# Antibody replacements against a nematode C-type lectin domain

The target is a C-type lectin domain-containing protein from Strongyloidea, possibly just one domain of it. The site is a helix bearing charged and nonpolar side chains, together with nearby loops and a strand.

Target sequence: MTVYSTCLAFSVYFGTVANQENFADAEDECMRIGGHLPSISNAFENAAVQNAVQKLLGTNFGGKIIIGYSNLMNKGFTWSDGNPSKYTNWAPGEPVTAVGGVAWMDFLTGWWNTAAPLATSHFICALPSHRINC

Starting antibody Fv: VH: QVQLQQSGAELVRPGTSVKVSCKASGYGVTSLGFEWIKQRPGQGLEWIGVIFPNIDLINYNEKFRVKATLTADKSSSTAYMQLSSLTSDDSAVYFCARKLFHYWGQGTLVTVSA VL: DIVMTQAAPSVPVTPGESVSISCRSSKSLKPNDFGYILFWFLQRPGQSPQVLIYRTSNRFSGVPDRFSGSGSGTAFTLRISRVEAEDVGVYYCMQIQGLLSTFGSGTRLEIK

Modelled complex:
Amino acid sequence: MTVYSTCLAFSVYFGTVANQENFADAEDECMRIGGHLPSISNAFENAAVQNAVQKLLGTNFGGKIIIGYSNLMNKGFTWSDGNPSKYTNWAPGEPVTAVGGVAWMDFLTGWWNTAAPLATSHFICALPSHRINC
Amino acid sequence: QVQLQQSGAELVRPGTSVKVSCKASGYGVTSLGFEWIKQRPGQGLEWIGVIFPNIDLINYNEKFRVKATLTADKSSSTAYMQLSSLTSDDSAVYFCARKLFHYWGQGTLVTVSA
Amino acid sequence: DIVMTQAAPSVPVTPGESVSISCRSSKSLKPNDFGYILFWFLQRPGQSPQVLIYRTSNRFSGVPDRFSGSGSGTAFTLRISRVEAEDVGVYYCMQIQGLLSTFGSGTRLEIK
Repeated sequence: MTVYSTCLAFSVYFGTVANQENFADAEDECMRIGGHLPSISNAFENAAVQNAVQKLLGTNFGGKIIIGYSNLMNKGFTWSDGNPSKYTNWAPGEPVTAVGGVAWMDFLTGWWNTAAPLATSHFICALPSHRINC
Repeated sequence: QVQLQQSGAELVRPGTSVKVSCKASGYGVTSLGFEWIKQRPGQGLEWIGVIFPNIDLINYNEKFRVKATLTADKSSSTAYMQLSSLTSDDSAVYFCARKLFHYWGQGTLVTVSA
Repeated sequence: DIVMTQAAPSVPVTPGESVSISCRSSKSLKPNDFGYILFWFLQRPGQSPQVLIYRTSNRFSGVPDRFSGSGSGTAFTLRISRVEAEDVGVYYCMQIQGLLSTFGSGTRLEIK
């Protein structure tokens, strides 16, 4: 099992290739260490999350990661960390509400797709940079 | 399918130290770390602290900050708890747990006897 | 610091009846979008604790649907419908806030 950290302007990211959870359980694990599933406010942050996934989970990781964006409160998609950003990076044809209410990111393309709330995938946690020495 | 195997029972004298181990194995090991819990005979559960070896984070219940020292060996997936300056109040079963308390070790009985 | 209190140290029950076990926090807990990180455990005699309920109301795999959890803020409840003899033991609530965890005082369920 490999766990790494990396520091970007306002966030430190953690992740492990062995850890796969559904959205809610992944958010609980991030909150245990004082963080959240990542929120994304612009294209720069989207690229930062992609880069963090490559560094933390490696290039042989084939798949998508959970990001902190969901419609599980049935009030439209919102970020689990409370970020008010309206930025999205949905793949063409997304979001597909019939599939589910959580967002996953393809780490190679940076595009987002919807997934079912109980579907599991890998994830990284974002912590405020002032909480962890880099 | 996380399995937690703890070290065997300890009979020790007051004023000494003891070190309890908890080895994690099995499929699906997480990065959340190792939780430690105390239970005196006939008493309730007390949370001692948590260690996250892979991110070098440790937090203690303030009651146990001086009494307990948590360490870990990442290469063997083993966590340790050392109890110092033992008194009869330290006689208890000590549990380790992982993955937000979903998996528990079998417990280690520590008996402090003059 | 947060203290978790279970006011009833023991609760007698007749098999087949329902019981509720209460847990209160000394401070209002902060939920995430999915609820409070509040657990219920059962410790049967001579065994390690086992999780019954996580995140306030979610049953752990294999836990019968006669166990249910609810609550918010400072007040949380475990309900056991149609109590069976195998339900005897001590029930603990537990909360997680950041890097801290706190167990409740425990409630022993006894068959009359």

All structures and binding effects here are predicted by computation, not measured in a laboratory. H: and L: mark the antibody's heavy and light chains, while target residues have no prefix. Numbering is sequential along each chain.

## Candidate 1

Problem: H:L32 grazes E29 and I33, and L:G98 makes a backbone hydrogen bond with R32. Do H:L32E and L:G98A weaken or strengthen the predicted grip?

Solution: They weaken it, so the starting design stays. No reliable pose emerges to show which replacement is responsible.

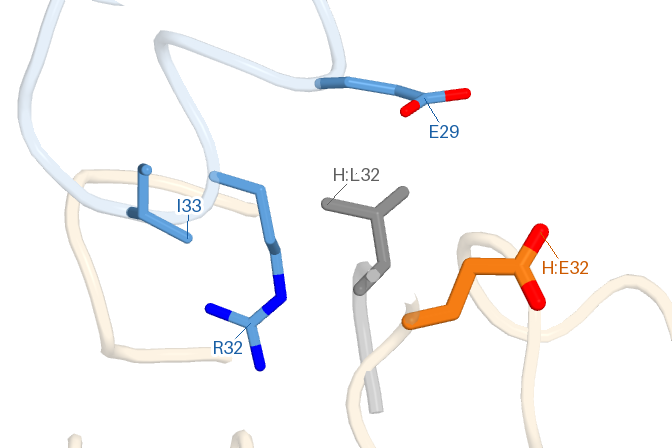
H:L32E beside E29, R32 and I33, with the old side chain gray, the new one orange and target residues blue. Only one of the repeated predictions is pictured each time, with dashes for its possible hydrogen bonds; the description keeps to bonds found in a majority of the models.

## Candidate 2

Problem: H:N54 in CDR-H2 has no steady contact, and L:D33 in CDR-L1 brushes M73, W79 and S80. In what direction, if any, would H:N54Y and L:D33Y move predicted binding?

Solution: Sharply upward, making this the best design so far. H:Y54 rests on F14. L:Y33 lies against F23, M73, W79 and S80 and hydrogen bonds to S70 and T78, while H:L100 loses contact with E29 and L:R55 with A24. Tyrosine's ring and hydroxyl plausibly suit these partly nonpolar surfaces, though neither replacement can be credited alone.

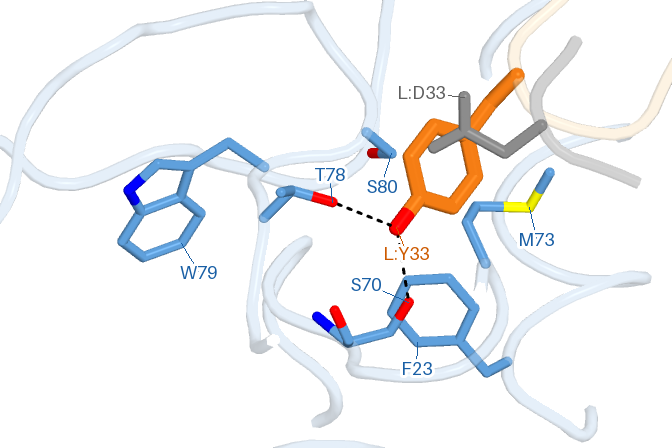
L:D33Y with F23, S70, M73, T78, W79 and S80.

## Candidate 3

Problem: In CDR-L1, L:K30 has no lasting contact, while L:F34 sits against F23, A24, L72 and M73. Do L:K30P and L:F34Y strengthen or weaken the modelled complex?

Solution: They weaken it and are dropped. L:P30 makes no steady contact, L:Y34 loses M73, and L:R55 regains A24. The hydroxyl may suit this nonpolar patch poorly, or proline may strain the loop.

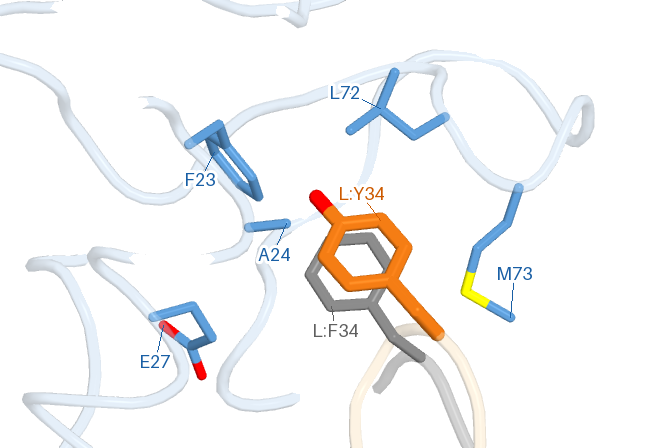
L:F34Y with F23, A24, E27, L72 and M73.

## Candidate 4

Problem: H:F52 in CDR-H2 leans on R32 and I33, and H:K99 in CDR-H3 forms a salt bridge with E21. Do H:F52W and H:K99Y weaken or strengthen the predicted grip?

Solution: They weaken it greatly, and neither is kept. H:W52 retains both contacts, but H:Y99 rests on E29 without the salt bridge. Losing that charge pair is a likely cost, although tryptophan's bulk may also matter.

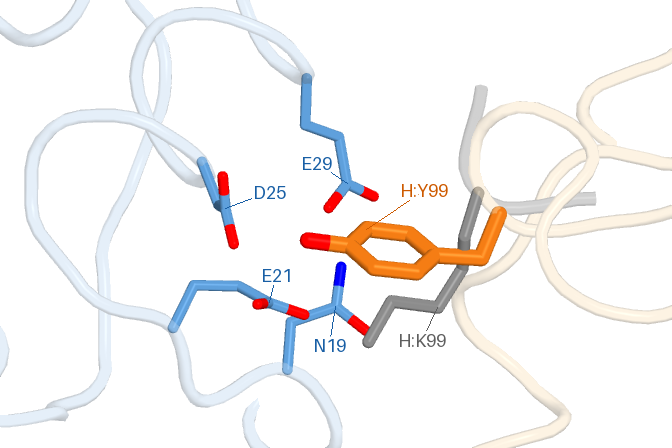
H:K99Y with N19, E21, D25 and E29.

## Candidate 5

Problem: L:R55 in CDR-L2 forms salt bridges with D25 and D28. In what direction, if any, would L:R55L move computed binding?

Solution: Steeply downward, so arginine stays. The new pose is uncertain, but leucine is shorter and uncharged, and presumably leaves these aspartates without a positive partner.

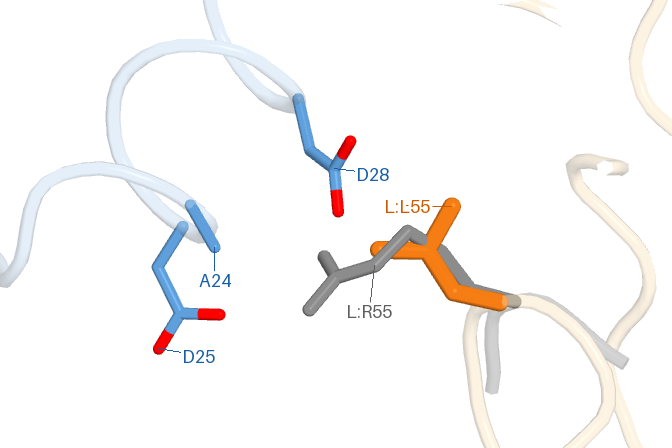
L:R55L with A24, D25 and D28.

## Candidate 6

Problem: L:I37 in CDR-L1 has no steady contact in the best design so far. Does L:I37L strengthen or weaken the modelled complex?

Solution: It strengthens it and is carried forward. L:L37 settles against D28. Leucine branches farther from the backbone than isoleucine, which may let the same volume fit the helix better.

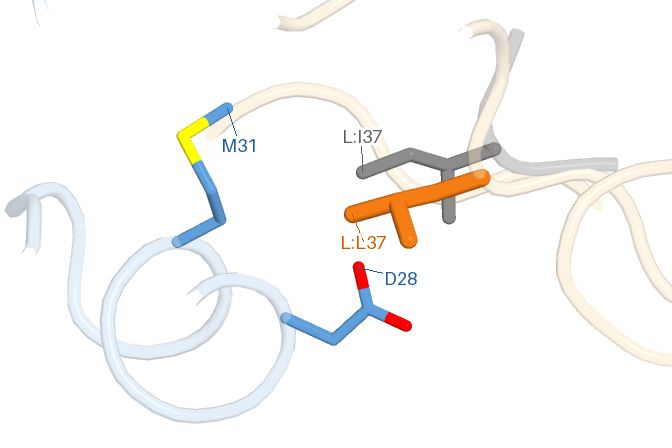
L:I37L with D28 and M31.

## Candidate 7

Problem: H:E35 in CDR-H1 forms a salt bridge with R32. Does H:E35Y weaken or strengthen the predicted grip?

Solution: It weakens it greatly, so glutamate stays. There is no dependable pose, but a bulky neutral ring probably deprives R32 of its countercharge and may crowd it.

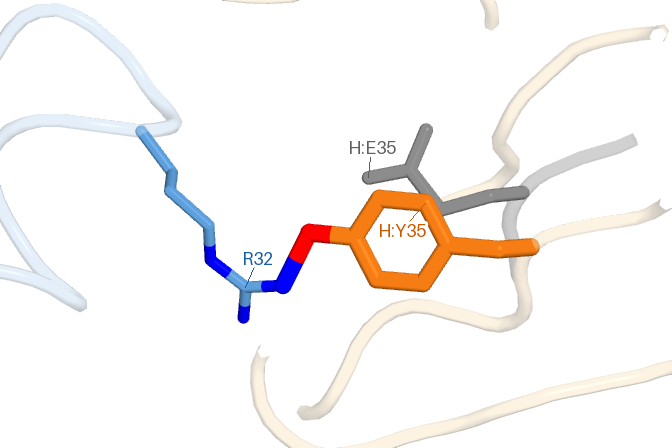
H:E35Y with R32.

## Candidate 8

Problem: H:Y54 now rests on M1, while L:R55 touches A24 and pairs with D25 and D28. In what direction, if any, would H:Y54F and L:R55L move predicted binding?

Solution: Far downward, and both are dropped. The pose is unresolved. Since L:R55L alone is very costly in candidate 5, it could explain this result, leaving the value of the H:Y54 hydroxyl unknown.

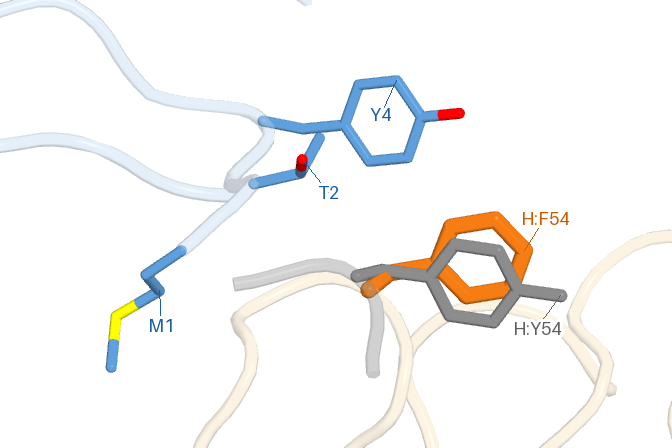
H:Y54F with M1, T2 and Y4.

## Candidate 9

Problem: L:L100 in CDR-L3 only skims R32. Does L:L100Q strengthen or weaken the modelled complex?

Solution: It does neither to any clear degree, and leucine stays. Glutamine also just skims R32, suggesting that this side chain is too peripheral for its polarity to matter much.

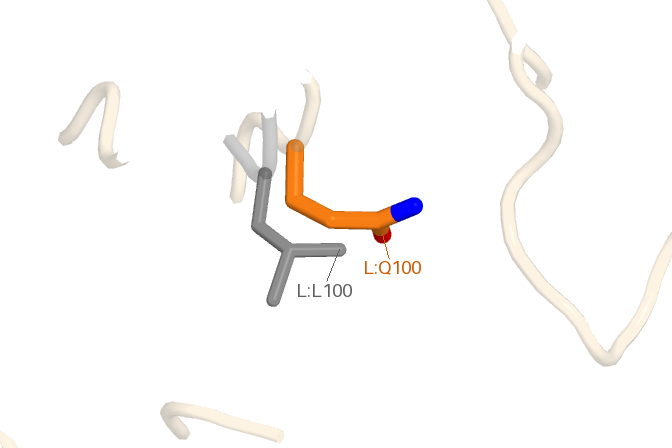
L:L100Q, with no target residue near enough to draw.

## Candidate 10

Problem: H:S31 in CDR-H1 brushes N19, and H:K99 pairs with E21. Do H:S31G and H:K99W weaken or strengthen the predicted grip?

Solution: They weaken it and are set aside. H:G31 has no steady contact, and H:W99 trades the salt bridge for packing against N19. Elsewhere, H:I55 reaches M1 and L:N32 hydrogen bonds to D28, while L:Y33 loses W79. The new contacts may not repay the lost charge pair, though glycine could also loosen its loop.

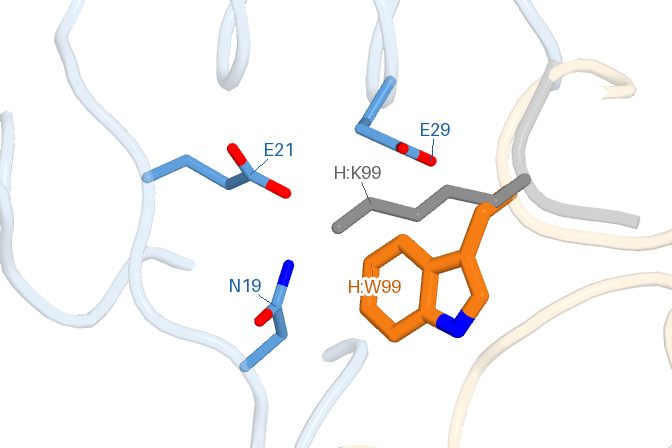
H:K99W with N19, E21 and E29.

## Candidate 11

Problem: L:S101 in CDR-L3 hydrogen bonds to R32. In what direction, if any, would L:S101R move computed binding?

Solution: Sharply downward, so serine stays. No trustworthy pose is available, but a long positive side chain would likely crowd and repel R32.

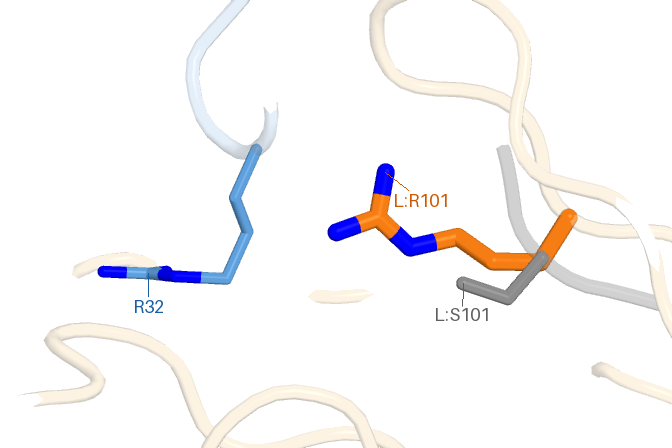
L:S101R with R32.

## Candidate 12

Problem: H:K99 pairs with E21, and L:F34 covers F23, A24, L72 and M73. Do H:K99Y and L:F34L strengthen or weaken the modelled complex?

Solution: They weaken it, and neither is kept. H:Y99 hydrogen bonds to E21 and lies against E21 and E29. L:L34 keeps only A24 and L72, while L:N32 gains a hydrogen bond to D28. A neutral partner for E21, thinner coverage of the nonpolar patch, or both may explain the loss.

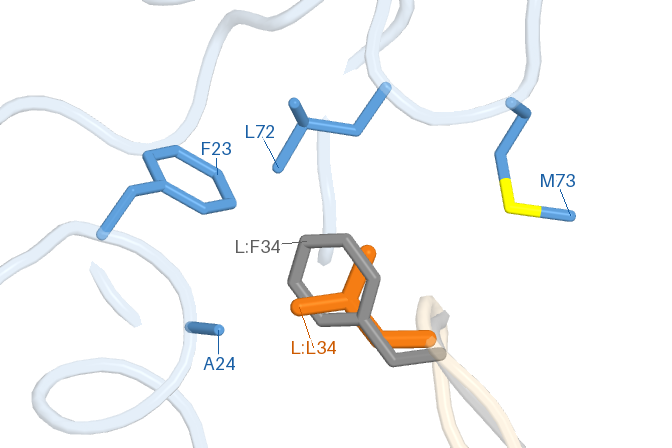
L:F34L with F23, A24, L72 and M73.

## Candidate 13

Problem: L:N32 in CDR-L1 rests against M31. Does L:N32G weaken or strengthen the predicted grip?

Solution: It strengthens it and joins the best design so far. L:G32 only grazes M31, and L:Y33 loses W79, so the contacts do not explain the gain. Glycine may allow the loop a more comfortable backbone shape.

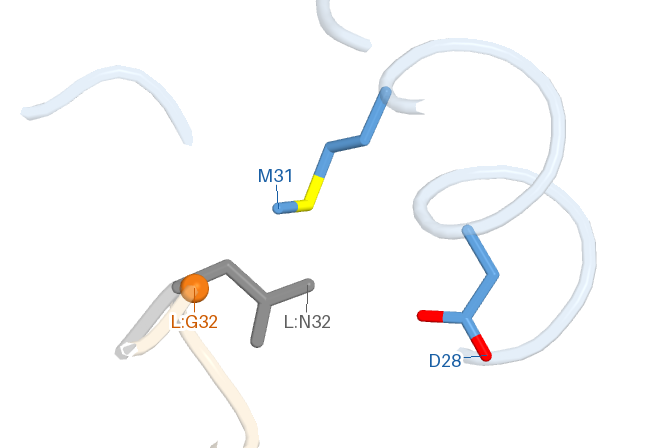
L:N32G with D28 and M31.

## Candidate 14

Problem: L:L99 in CDR-L3 lies against I33. In what direction, if any, would L:L99H move predicted binding?

Solution: No real direction; it stays about level, and leucine is retained. L:H99 keeps I33 and makes a backbone hydrogen bond with R32, while L:G98 loses its own and L:Y33 regains W79. These exchanges may roughly cancel.

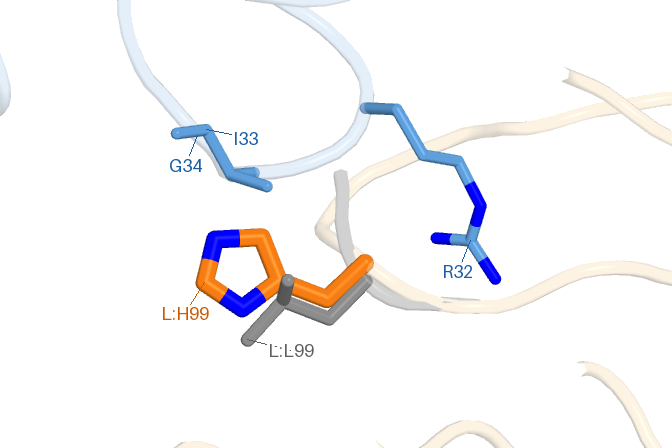
L:L99H with R32, I33 and G34.

## Candidate 15

Problem: With L:N32G in place, H:E35 still pairs with R32. Does H:E35Y strengthen or weaken the modelled complex in this setting?

Solution: It weakens it greatly and is dropped. The pose is again uncertain, and the repeated result suggests that R32 still needs its acidic partner.

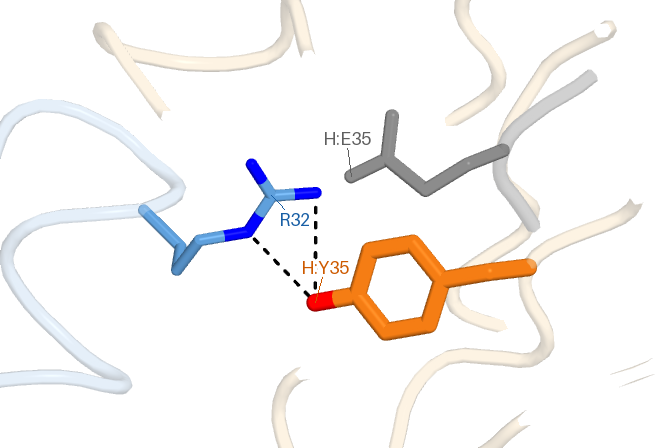
H:E35Y beside R32.

## The final design

Candidate 13 is the best overall, carrying H:N54Y, L:N32G, L:D33Y and L:I37L. It is predicted to bind far better than the start, with moderate confidence in its modelled interface.

Final sequence: VH: QVQLQQSGAELVRPGTSVKVSCKASGYGVTSLGFEWIKQRPGQGLEWIGVIFPYIDLINYNEKFRVKATLTADKSSSTAYMQLSSLTSDDSAVYFCARKLFHYWGQGTLVTVSA VL: DIVMTQAAPSVPVTPGESVSISCRSSKSLKPGYFGYLLFWFLQRPGQSPQVLIYRTSNRFSGVPDRFSGSGSGTAFTLRISRVEAEDVGVYYCMQIQGLLSTFGSGTRLEIK

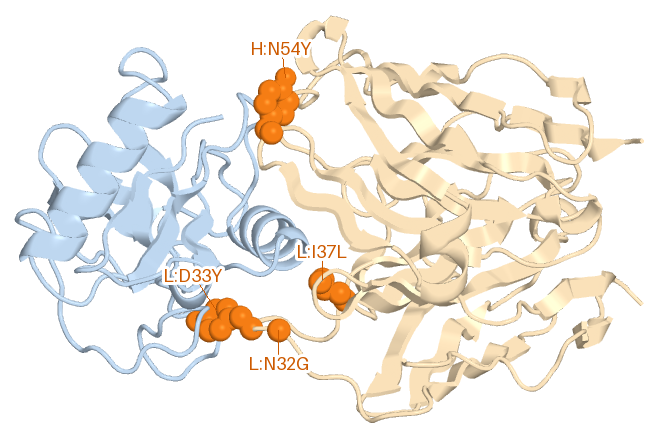
The whole final complex, with the target pale blue, the binder pale orange and side chains that differ from the start as orange spheres.

## What this target wants

The predictions favor matching charges on and beside the helix: glutamate at H:35 for R32, arginine at L:55 for D25 and D28, and lysine at H:99 for E21, although that lysine is only ever replaced alongside another residue. R32 is central, with packing from H:F52, H:L100 and L:I96 and hydrogen bonds from the small L:G98 and L:S101. Nearby, nonpolar H:I55 covers F14 and I33.

In CDR-L1, they favor tyrosine at L:33 to combine packing with hydrogen bonds to S70 and T78, and phenylalanine at L:34 for the nonpolar patch, both judged from paired replacements. Glycine at L:32 and leucine at L:37 each help individually. The role of H:Y54 is less clear, while L:99 tolerates histidine and L:100 glutamine.

The predictions argue against trading salt bridges for neutral bulk, or placing a large positive side chain beside R32.